# Antibody Fv design against a MerR-type domain from Lentilactobacillus

A lone tryptophan, next to a tyrosine, marks the largely helical site studied here on an HTH merR-type domain-containing protein from Lentilactobacillus. All structures and outcomes were computed, so every effect on binding is a prediction.

Target sequence: MKLTLNETAARFNVTPAVIDDYIKNGLVPSRTDATAVADFDETDMYWMDMVHCFIENGSSIDDVKQLIKHCNI

Starting Fv: VH: QVQLVQSGAEVKKPGASVKVSCKASGYTKNDLSIVWVRQAPGQGLEWMGDLFPVLDKAFYSENFKGRVTMTRDTSTSTVYMELSSLRSEDTAVYYCARQDPSNPFSFHWGQGTLVTVSS VL: DIQMTQSPSSLSASVGDRVTITCQASQDIYYSLSWYQQKPGKAPKLLIYYADNLEDGVPSRFSGSGSGQDYTLTISSLQPEDFATYYCLQNLKRRWTFGQGTKLEIK

Predicted complex (target, then binder):
Amino acid sequence: MKLTLNETAARFNVTPAVIDDYIKNGLVPSRTDATAVADFDETDMYWMDMVHCFIENGSSIDDVKQLIKHCNI
Amino acid sequence: QVQLVQSGAEVKKPGASVKVSCKASGYTKNDLSIVWVRQAPGQGLEWMGDLFPVLDKAFYSENFKGRVTMTRDTSTSTVYMELSSLRSEDTAVYYCARQDPSNPFSFHWGQGTLVTVSS
Amino acid sequence: DIQMTQSPSSLSASVGDRVTITCQASQDIYYSLSWYQQKPGKAPKLLIYYADNLEDGVPSRFSGSGSGQDYTLTISSLQPEDFATYYCLQNLKRRWTFGQGTKLEIK
Repeated sequence: MKLTLNETAARFNVTPAVIDDYIKNGLVPSRTDATAVADFDETDMYWMDMVHCFIENGSSIDDVKQLIKHCNI
Repeated sequence: QVQLVQSGAEVKKPGASVKVSCKASGYTKNDLSIVWVRQAPGQGLEWMGDLFPVLDKAFYSENFKGRVTMTRDTSTSTVYMELSSLRSEDTAVYYCARQDPSNPFSFHWGQGTLVTVSS
Repeated sequence: DIQMTQSPSSLSASVGDRVTITCQASQDIYYSLSWYQQKPGKAPKLLIYYADNLEDGVPSRFSGSGSGQDYTLTISSLQPEDFATYYCLQNLKRRWTFGQGTKLEIK
């Protein structure tokens, strides 16, 4: 079951541009093609939940990048 | 072969604190999330929070409002949950669950730790 | 917090019956719904994740469905080992809420 970009943005109460930024910055390791901004699956949602949680609690993009380098999922 | 082993049962008086340990054997990664869930006798499951050990960052349920602290010891692959200001309604089995390295939606559960709070 | 309401709270069924258990969320949870089975004295066991994905090693008689606020666990033909308590879990944005549980008993 997959979400569109707009549905994903709604899920996180952010704009689609924020979701694009997550992907552009490599924060969603399950998205190997940064231009593929649709059809987000359960693995994409896992990473976005984690990223969103840390960003909303004051972590920087660079902090989250370091975290993801330590997660080899 | 992942095994999560929790510390043994505890009996506490109201107002005390308890610290439950959860140790993974067979894991080499310290960056996987650990969740804590409790279950009072005859009741349902209640999420307490989760710990992301690589950053030593925890996210807590509002139901525990500063009474819970989750910490790690990376040298022993052990995490801890400490619950303070215990009340009789904190009597429960406390479970830790560690995220599976191959499937982020799957968890390996500890055996549970019974904490009894009695006057 | 997101509230999760399971129905029914308990039910009795016979081996071979088809059983459905439902969960309703207080808001859209975008498929972020799991189903757990728990037997007395044991830790919960994952059955279904992200609404309809079957966990490895779980029998195919278990299935999940739903969207938005409404989700269903189905057991197509009950086996003796399926008598347990079932919980739904929402984990939207890494904040977990369990339903109150559904106790499934042998008739």

Binder residues carry H: or L: for the heavy or light chain, and target residues have no prefix. Numbering is sequential along each chain. Each round was compared with the parent, the best design up to that point.

## Round 1: H:Leu32→Val, H:Pro104→Val, L:Tyr50→Asn

With these mutations, the binder was expected to bind the target far less avidly. The variant could not be placed reliably. In the parent, H:Leu32 only grazed Ile73, H:Pro104 rested on Tyr46, and L:Tyr50 in CDR-L2 covered Met1, Glu42 and Met45. A small amide would struggle to replace that ring, but no mutation was tested alone.

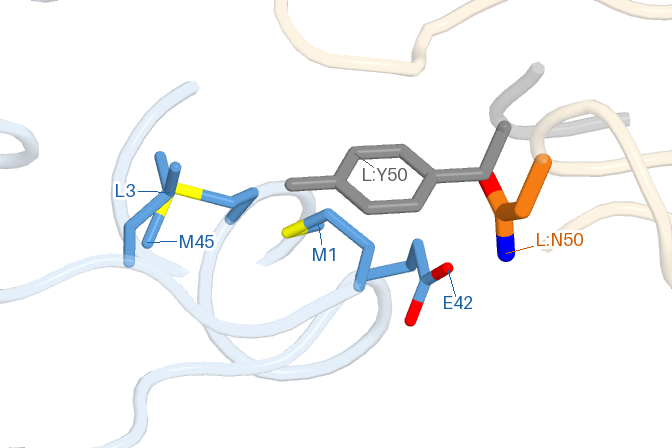
L:Tyr50→Asn near Met1, Leu3, Glu42 and Met45, with the old side chain gray, the new one orange and target residues blue. Only one of the repeated predictions is pictured each time, with dashes for its possible hydrogen bonds; the text follows the consensus of the predictions, so the two can differ.

## Round 2: L:Lys93→Leu

Introduced into CDR-L3, this mutation gave an improved predicted affinity. Both side chains lay against Phe12, although the backbone hydrogen bond from this position to Asp49 disappeared. Leucine probably suited the aromatic ring better, offering a nonpolar surface with no charge to accommodate. The variant became the parent.

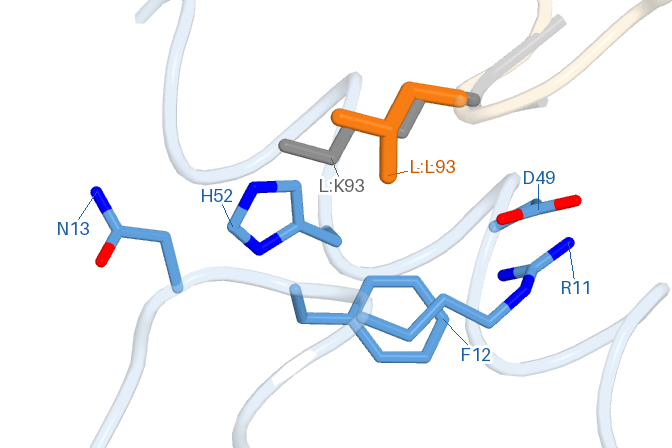
L:Lys93→Leu beside Arg11, Phe12, Asp49 and His52.

## Round 3: H:Leu55→Ile, H:Phe59→Ala, L:Leu93→Pro

When these mutations were modeled, the complex was strongly destabilized. In CDR-H2, isoleucine kept the leucine's contacts with Phe54, Asp63 and Leu67, but alanine gave up the ring's hold on Cys53, Phe54 and Asn57. The proline met Asp49 and Met50 instead of Phe12, and L:Ser32 lost its hydrogen bond to Arg11. Any of these losses could have contributed.

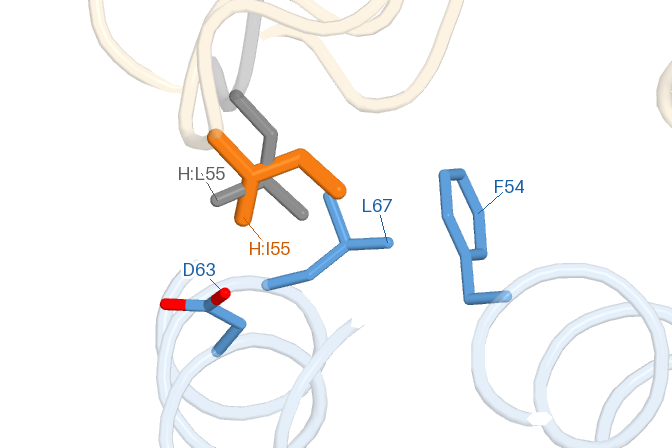
H:Leu55→Ile among Phe54, Asp63 and Leu67.

## Round 4: L:Arg94→Gly

Carrying this CDR-L3 mutation, the binder was predicted to bind much less avidly. The long arginine side chain had lain along Asp49, Met50 and Cys53, whereas glycine made no lasting contact. In this parent, a new backbone hydrogen bond from L:Tyr30 to Arg11 apparently did not make up for the vacated surface.

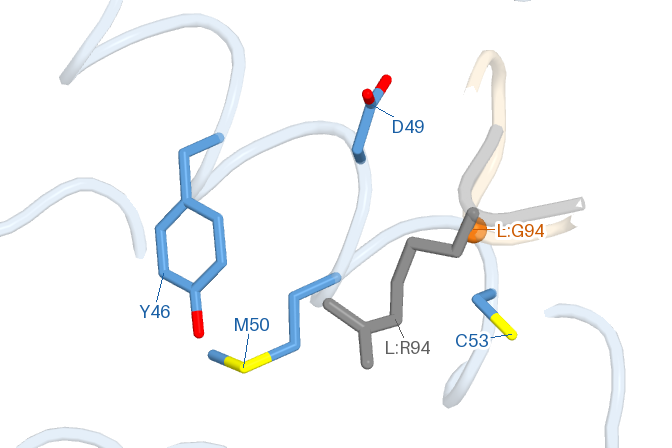
L:Arg94→Gly next to Tyr46, Asp49, Met50 and Cys53.

## Round 5: L:Ser32→Asn

This CDR-L1 mutation left the computed affinity severely compromised. Serine had hydrogen-bonded to Arg11, but asparagine found no stable partner, and L:Arg94 came away from Asp49. H:Lys57 gained a hydrogen bond to Ser59. Polarity alone seemed insufficient here, perhaps because the link to Arg11 depended on the hydroxyl's short reach.

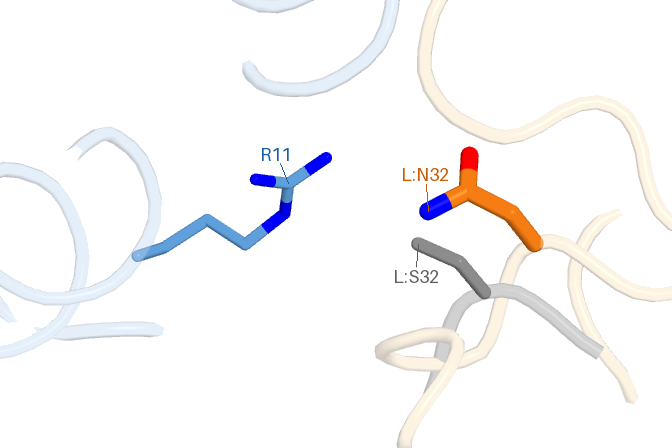
L:Ser32→Asn facing Arg11.

## Round 6: H:Pro101→Ile, L:Leu92→Trp

Modeling this pair gave a much less stable complex. Both CDR3 positions nevertheless gained contacts. Isoleucine reached Trp47, Cys71 and Ile73, where proline had only brushed Ile73, and tryptophan extended from Arg11 to Phe12 and Asp49. Meanwhile, H:Gln99 stopped packing against Tyr46, H:Pro104 against Ile73, and L:Tyr30 against Leu3. The added bulk may have disturbed the surrounding fit.

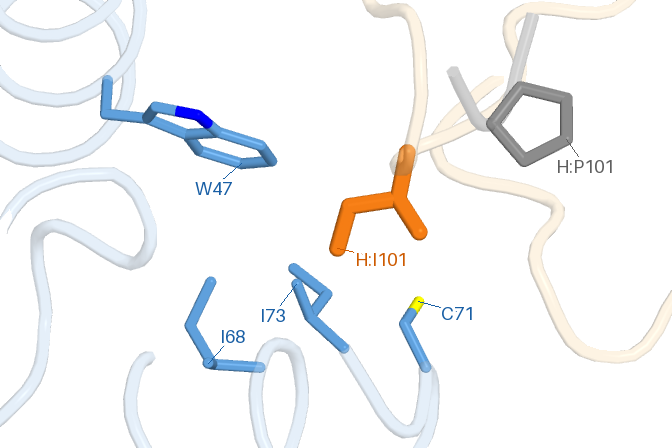
H:Pro101→Ile near Trp47, Ile68, Cys71 and Ile73, with the old binder laid onto the new pose.

## Round 7: H:Phe52→Tyr, L:Tyr30→Asp, L:Leu92→Tyr

With these mutations, the binder was predicted to bind more avidly. H:Tyr52 kept an aromatic ring on the hydrophobic patch of Met50, Phe54 and Leu67. L:Asp30 stayed against Leu3 and replaced packing on Arg11 with a salt bridge, while L:Tyr92 lay against that arginine as leucine had. H:Asn30 also gained a hydrogen bond to the His70 backbone. An acid and a ring are both natural partners for arginine, but the credit could not be divided. All three mutations were carried forward.

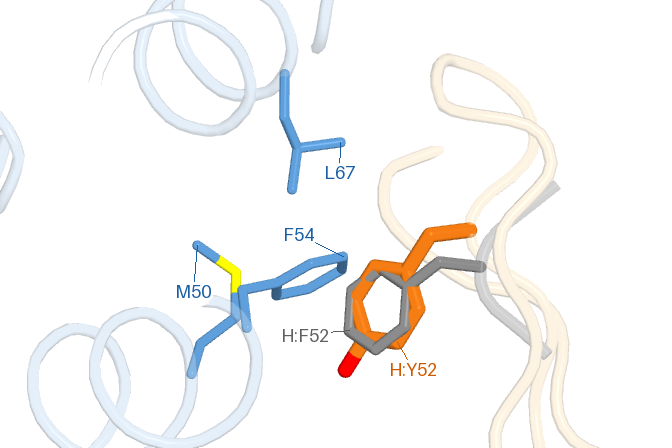
H:Phe52→Tyr against Met50, Phe54 and Leu67.

## Round 8: L:Asn91→Ser, L:Arg94→Gly

Together in CDR-L3, these mutations raised the predicted affinity. Position L:91 only skimmed Asp49 before and after, and glycine surrendered the arginine's packing on Tyr46, Asp49, Met50 and Cys53. However, L:Leu93 regained its backbone hydrogen bond to Asp49 and reached His52, although the L:Asp30 salt bridge disappeared.

The same glycine had been very costly in round 4. The smaller serine, the round 7 mutations or both may have let the loop settle differently, so the value of L:Arg94 appeared to depend on context. This variant became the parent.

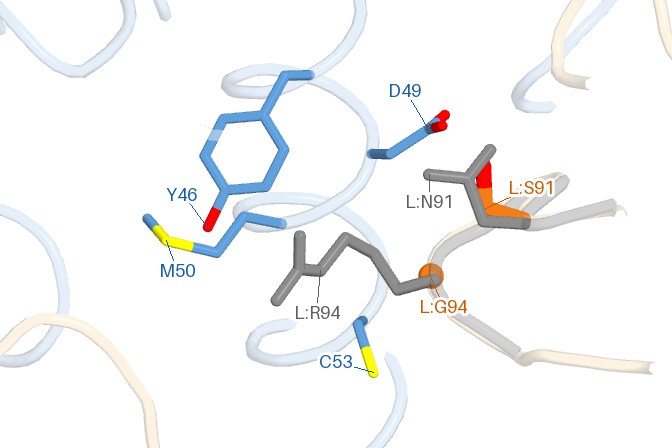
L:Arg94→Gly and L:Asn91→Ser near Tyr46, Asp49, Met50 and Cys53.

## Round 9: H:Phe59→Tyr

When this CDR-H2 mutation was modeled, the complex was destabilized. The ring still touched Cys53, Phe54 and Asn57, but nearby H:Lys57 lost both its packing on Phe54 and its hydrogen bond to the Asn57 backbone. The added hydroxyl may have displaced the lysine.

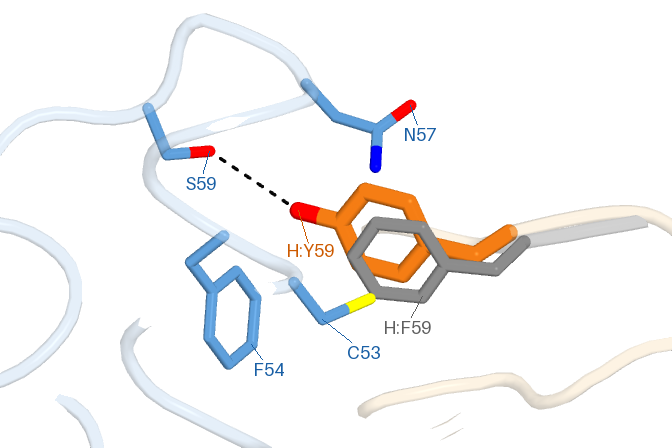
H:Phe59→Tyr beside Cys53, Phe54, Asn57 and Ser59.

## Round 10: H:Phe105→Tyr, L:Trp96→Phe

With this pair, the binder was predicted to bind about as before. In CDR-H3, tyrosine preserved the packing on Glu42 and Tyr46 and added a hydrogen bond to the Glu42 backbone. Neither residue at L:96 engaged the target consistently. The new bond may merely have replaced one to water, and the parent was retained.

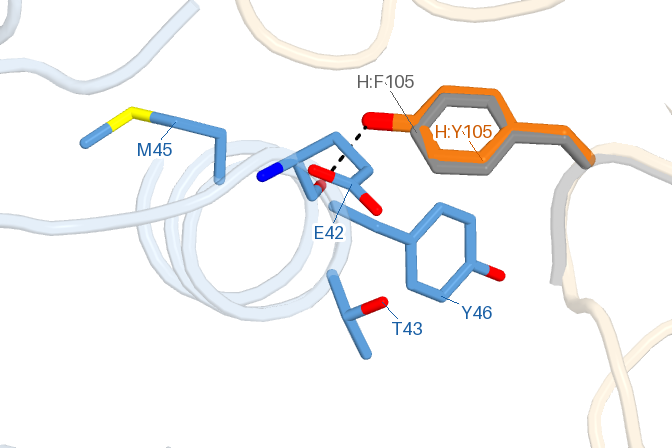
H:Phe105→Tyr alongside Glu42, Thr43, Met45 and Tyr46.

## Round 11: H:Tyr52→Arg, H:Leu55→Phe, H:Phe59→Leu

Introduced into CDR-H2, these mutations sharply lowered the predicted affinity. No dependable pose emerged. All three original residues had met Phe54, with H:Tyr52 and H:Leu55 also covering Leu67. Adding a charge to this hydrophobic cluster while reshaping its other members plausibly broke the fit.

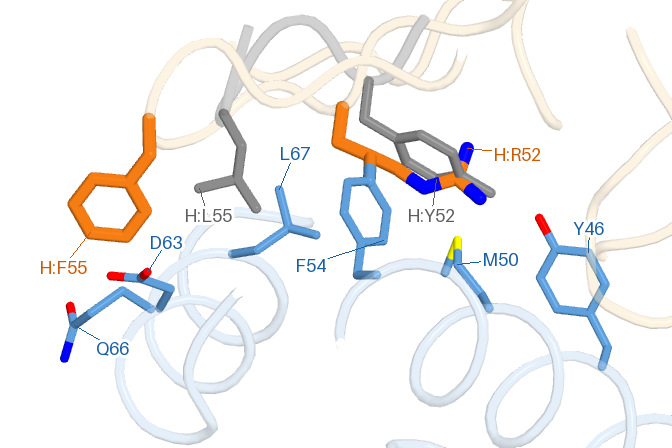
H:Leu55→Phe and H:Tyr52→Arg near Met50, Phe54, Asp63, Gln66 and Leu67.

## Round 12: H:Tyr52→Glu, L:Ile29→Phe

In the model, these mutations greatly destabilized the complex. Its arrangement remained uncertain. Glutamate replaced the ring on Met50, Phe54 and Leu67, while L:Ile29 in CDR-L1 had scarcely reached Arg11. Alongside round 11, this suggested that the patch disfavored either charge, although both rounds included other mutations.

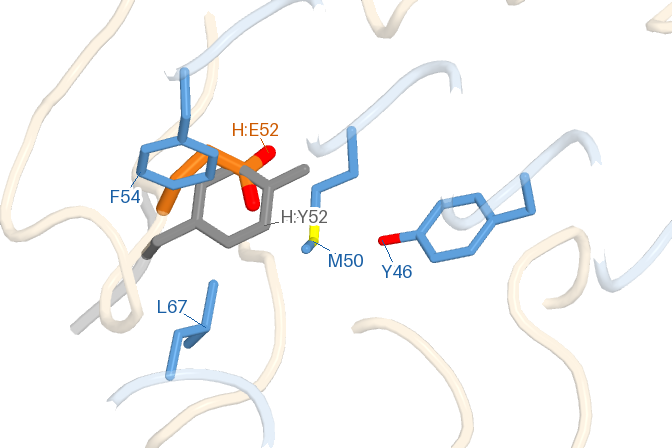
H:Tyr52→Glu near Tyr46, Met50, Phe54 and Leu67, with the variant laid onto the parent's pose.

## Round 13: L:Asn53→Tyr

With this CDR-L2 mutation, the binder was expected to bind essentially as before. Asparagine had hardly reached Glu42, whereas tyrosine packed against it and formed a hydrogen bond. The L:Asp30 salt bridge to Arg11 also returned. These contacts did not explain the lack of gain, and the parent stayed.

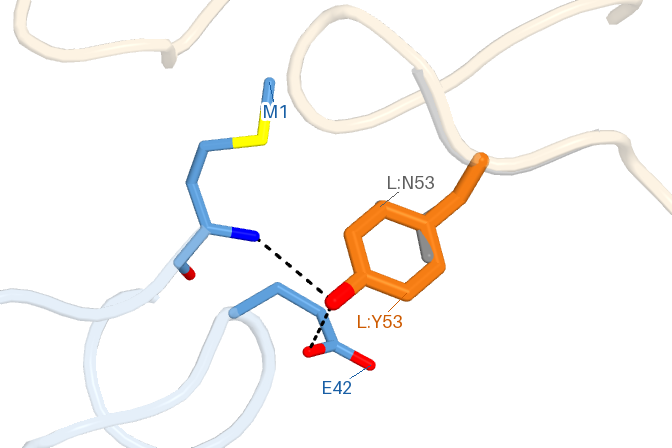
L:Asn53→Tyr near Met1 and Glu42.

## Round 14: H:Leu32→Tyr, H:Pro104→Asn, L:Asp52→Gln

These mutations gave a heavily compromised predicted affinity. The binder had no well-defined placement. By this stage, H:Leu32 in CDR-H1 was nestled among Tyr46, Trp47, Leu67 and Cys71, where tyrosine may have been too large. The other mutations replaced the proline on Tyr46 and the aspartate on Met1, and could also have contributed.

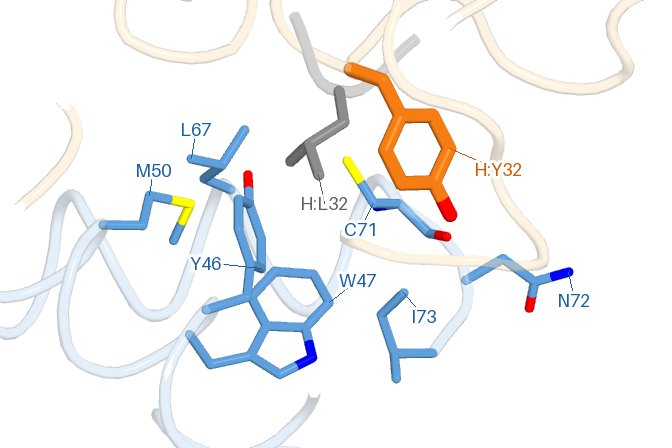
H:Leu32→Tyr among Tyr46, Trp47, Leu67 and Cys71, with the variant laid onto the parent's pose.

## Round 15: H:Phe59→Thr, H:Phe105→Ser, L:Tyr92→Met

Once these mutations were modeled, the complex was far less stable. Threonine kept only a glancing contact with Cys53, serine let go of Glu42 and Tyr46, and methionine stayed on Arg11. H:Leu32 and H:Tyr52 also lost Leu67. Replacing two rings with small polar groups probably loosened the heavy chain, and the return of the L:Asp30 salt bridge did not compensate.

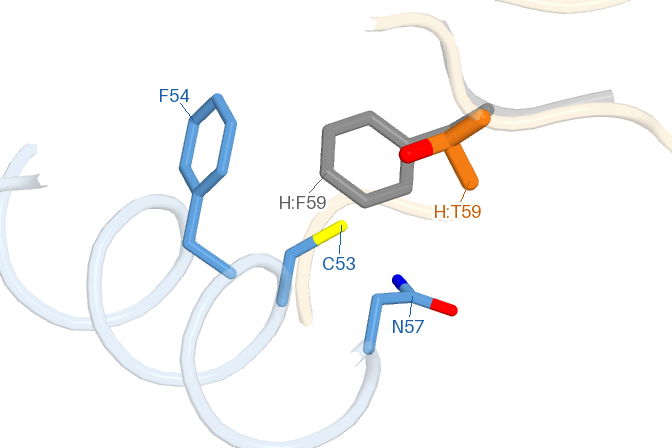
H:Phe59→Thr beside Cys53, Phe54 and Asn57.

## Round 16: H:Asp31→Asn, H:Leu32→Tyr, L:Tyr50→Ile

With these mutations, the binder was expected to bind far less avidly. Modeling did not settle on a trustworthy pose. H:Asp31 had only grazed Cys71, so the likelier causes were crowding at H:32 and loss of the ring over Met1, Glu42 and Met45. This echoed rounds 14 and 1 without isolating either effect.

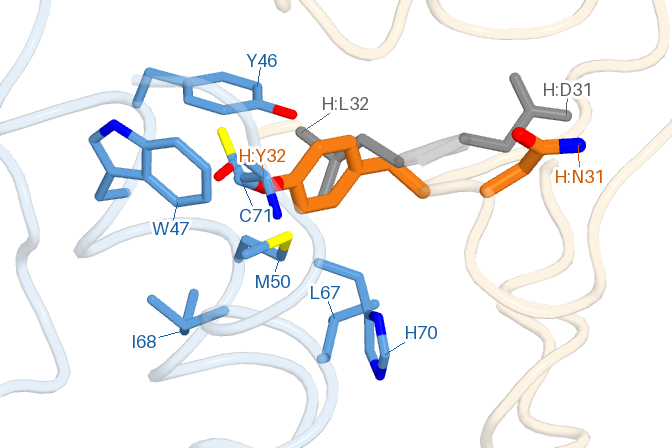
H:Leu32→Tyr and H:Asp31→Asn near Tyr46, Trp47, Leu67, His70 and Cys71.

## Round 17: L:Ser32→Phe

Introduced into CDR-L1, phenylalanine reduced the computed affinity. It traded the hydrogen bond to Arg11 for packing on Met45, Tyr46 and Asp49. L:Asp30 and L:Tyr31 moved against Arg11, but L:Tyr92 left it, L:Tyr31 left Leu3, and H:Gln99 lost its packing on Tyr46. As with asparagine, a larger residue seemed unable to replace the serine's hydroxyl.

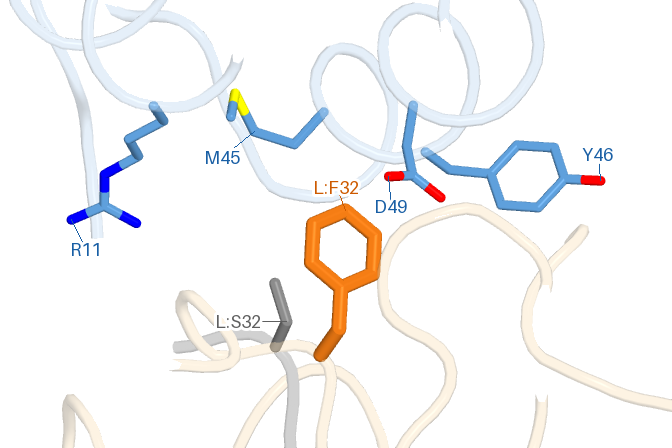
L:Ser32→Phe among Arg11, Met45, Tyr46 and Asp49.

## The final design

The best design came from round 8. It carried H:Phe52→Tyr, L:Tyr30→Asp, L:Asn91→Ser, L:Leu92→Tyr, L:Lys93→Leu and L:Arg94→Gly. It was predicted to bind far better than the starting Fv, with a confidently modeled interface.

Final Fv: VH: QVQLVQSGAEVKKPGASVKVSCKASGYTKNDLSIVWVRQAPGQGLEWMGDLYPVLDKAFYSENFKGRVTMTRDTSTSTVYMELSSLRSEDTAVYYCARQDPSNPFSFHWGQGTLVTVSS VL: DIQMTQSPSSLSASVGDRVTITCQASQDIDYSLSWYQQKPGKAPKLLIYYADNLEDGVPSRFSGSGSGQDYTLTISSLQPEDFATYYCLQSYLGRWTFGQGTKLEIK

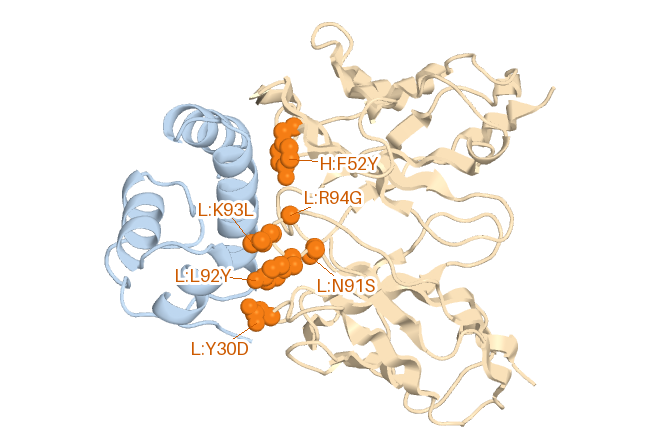
The whole final complex, with the target pale blue, the binder pale orange and side chains that differ from the start as orange spheres.

## What the predictions favored

On the heavy chain, the predictions favored hydrophobic cover for Met50, Phe54 and Leu67: a ring at H:52, leucine at H:55 and phenylalanine at H:59, where even an added hydroxyl was unfavorable. H:Leu32 sat against Tyr46 and Trp47, and Tyr46 was also held by H:Gln99, H:Pro104 and a ring at H:105.

On the light chain, they favored a small hydroxyl at L:32 for Arg11 and leucine at L:93 for Phe12, the preferences best supported by single mutations. Tyrosine at L:50 covered Met1, Glu42 and Met45. L:Asp30 and L:Tyr92 were favored only as part of a group, and glycine at L:94 only alongside L:Ser91 in the later parent.

The changes to avoid, mostly inferred from combined mutations, were charge at H:52, a large ring at H:32, small residues at H:59 or H:105, and loss of the L:50 ring. Extra hydrogen bonds to Glu42 brought no predicted gain, and added bulk was disfavored where existing contacts were lost with it.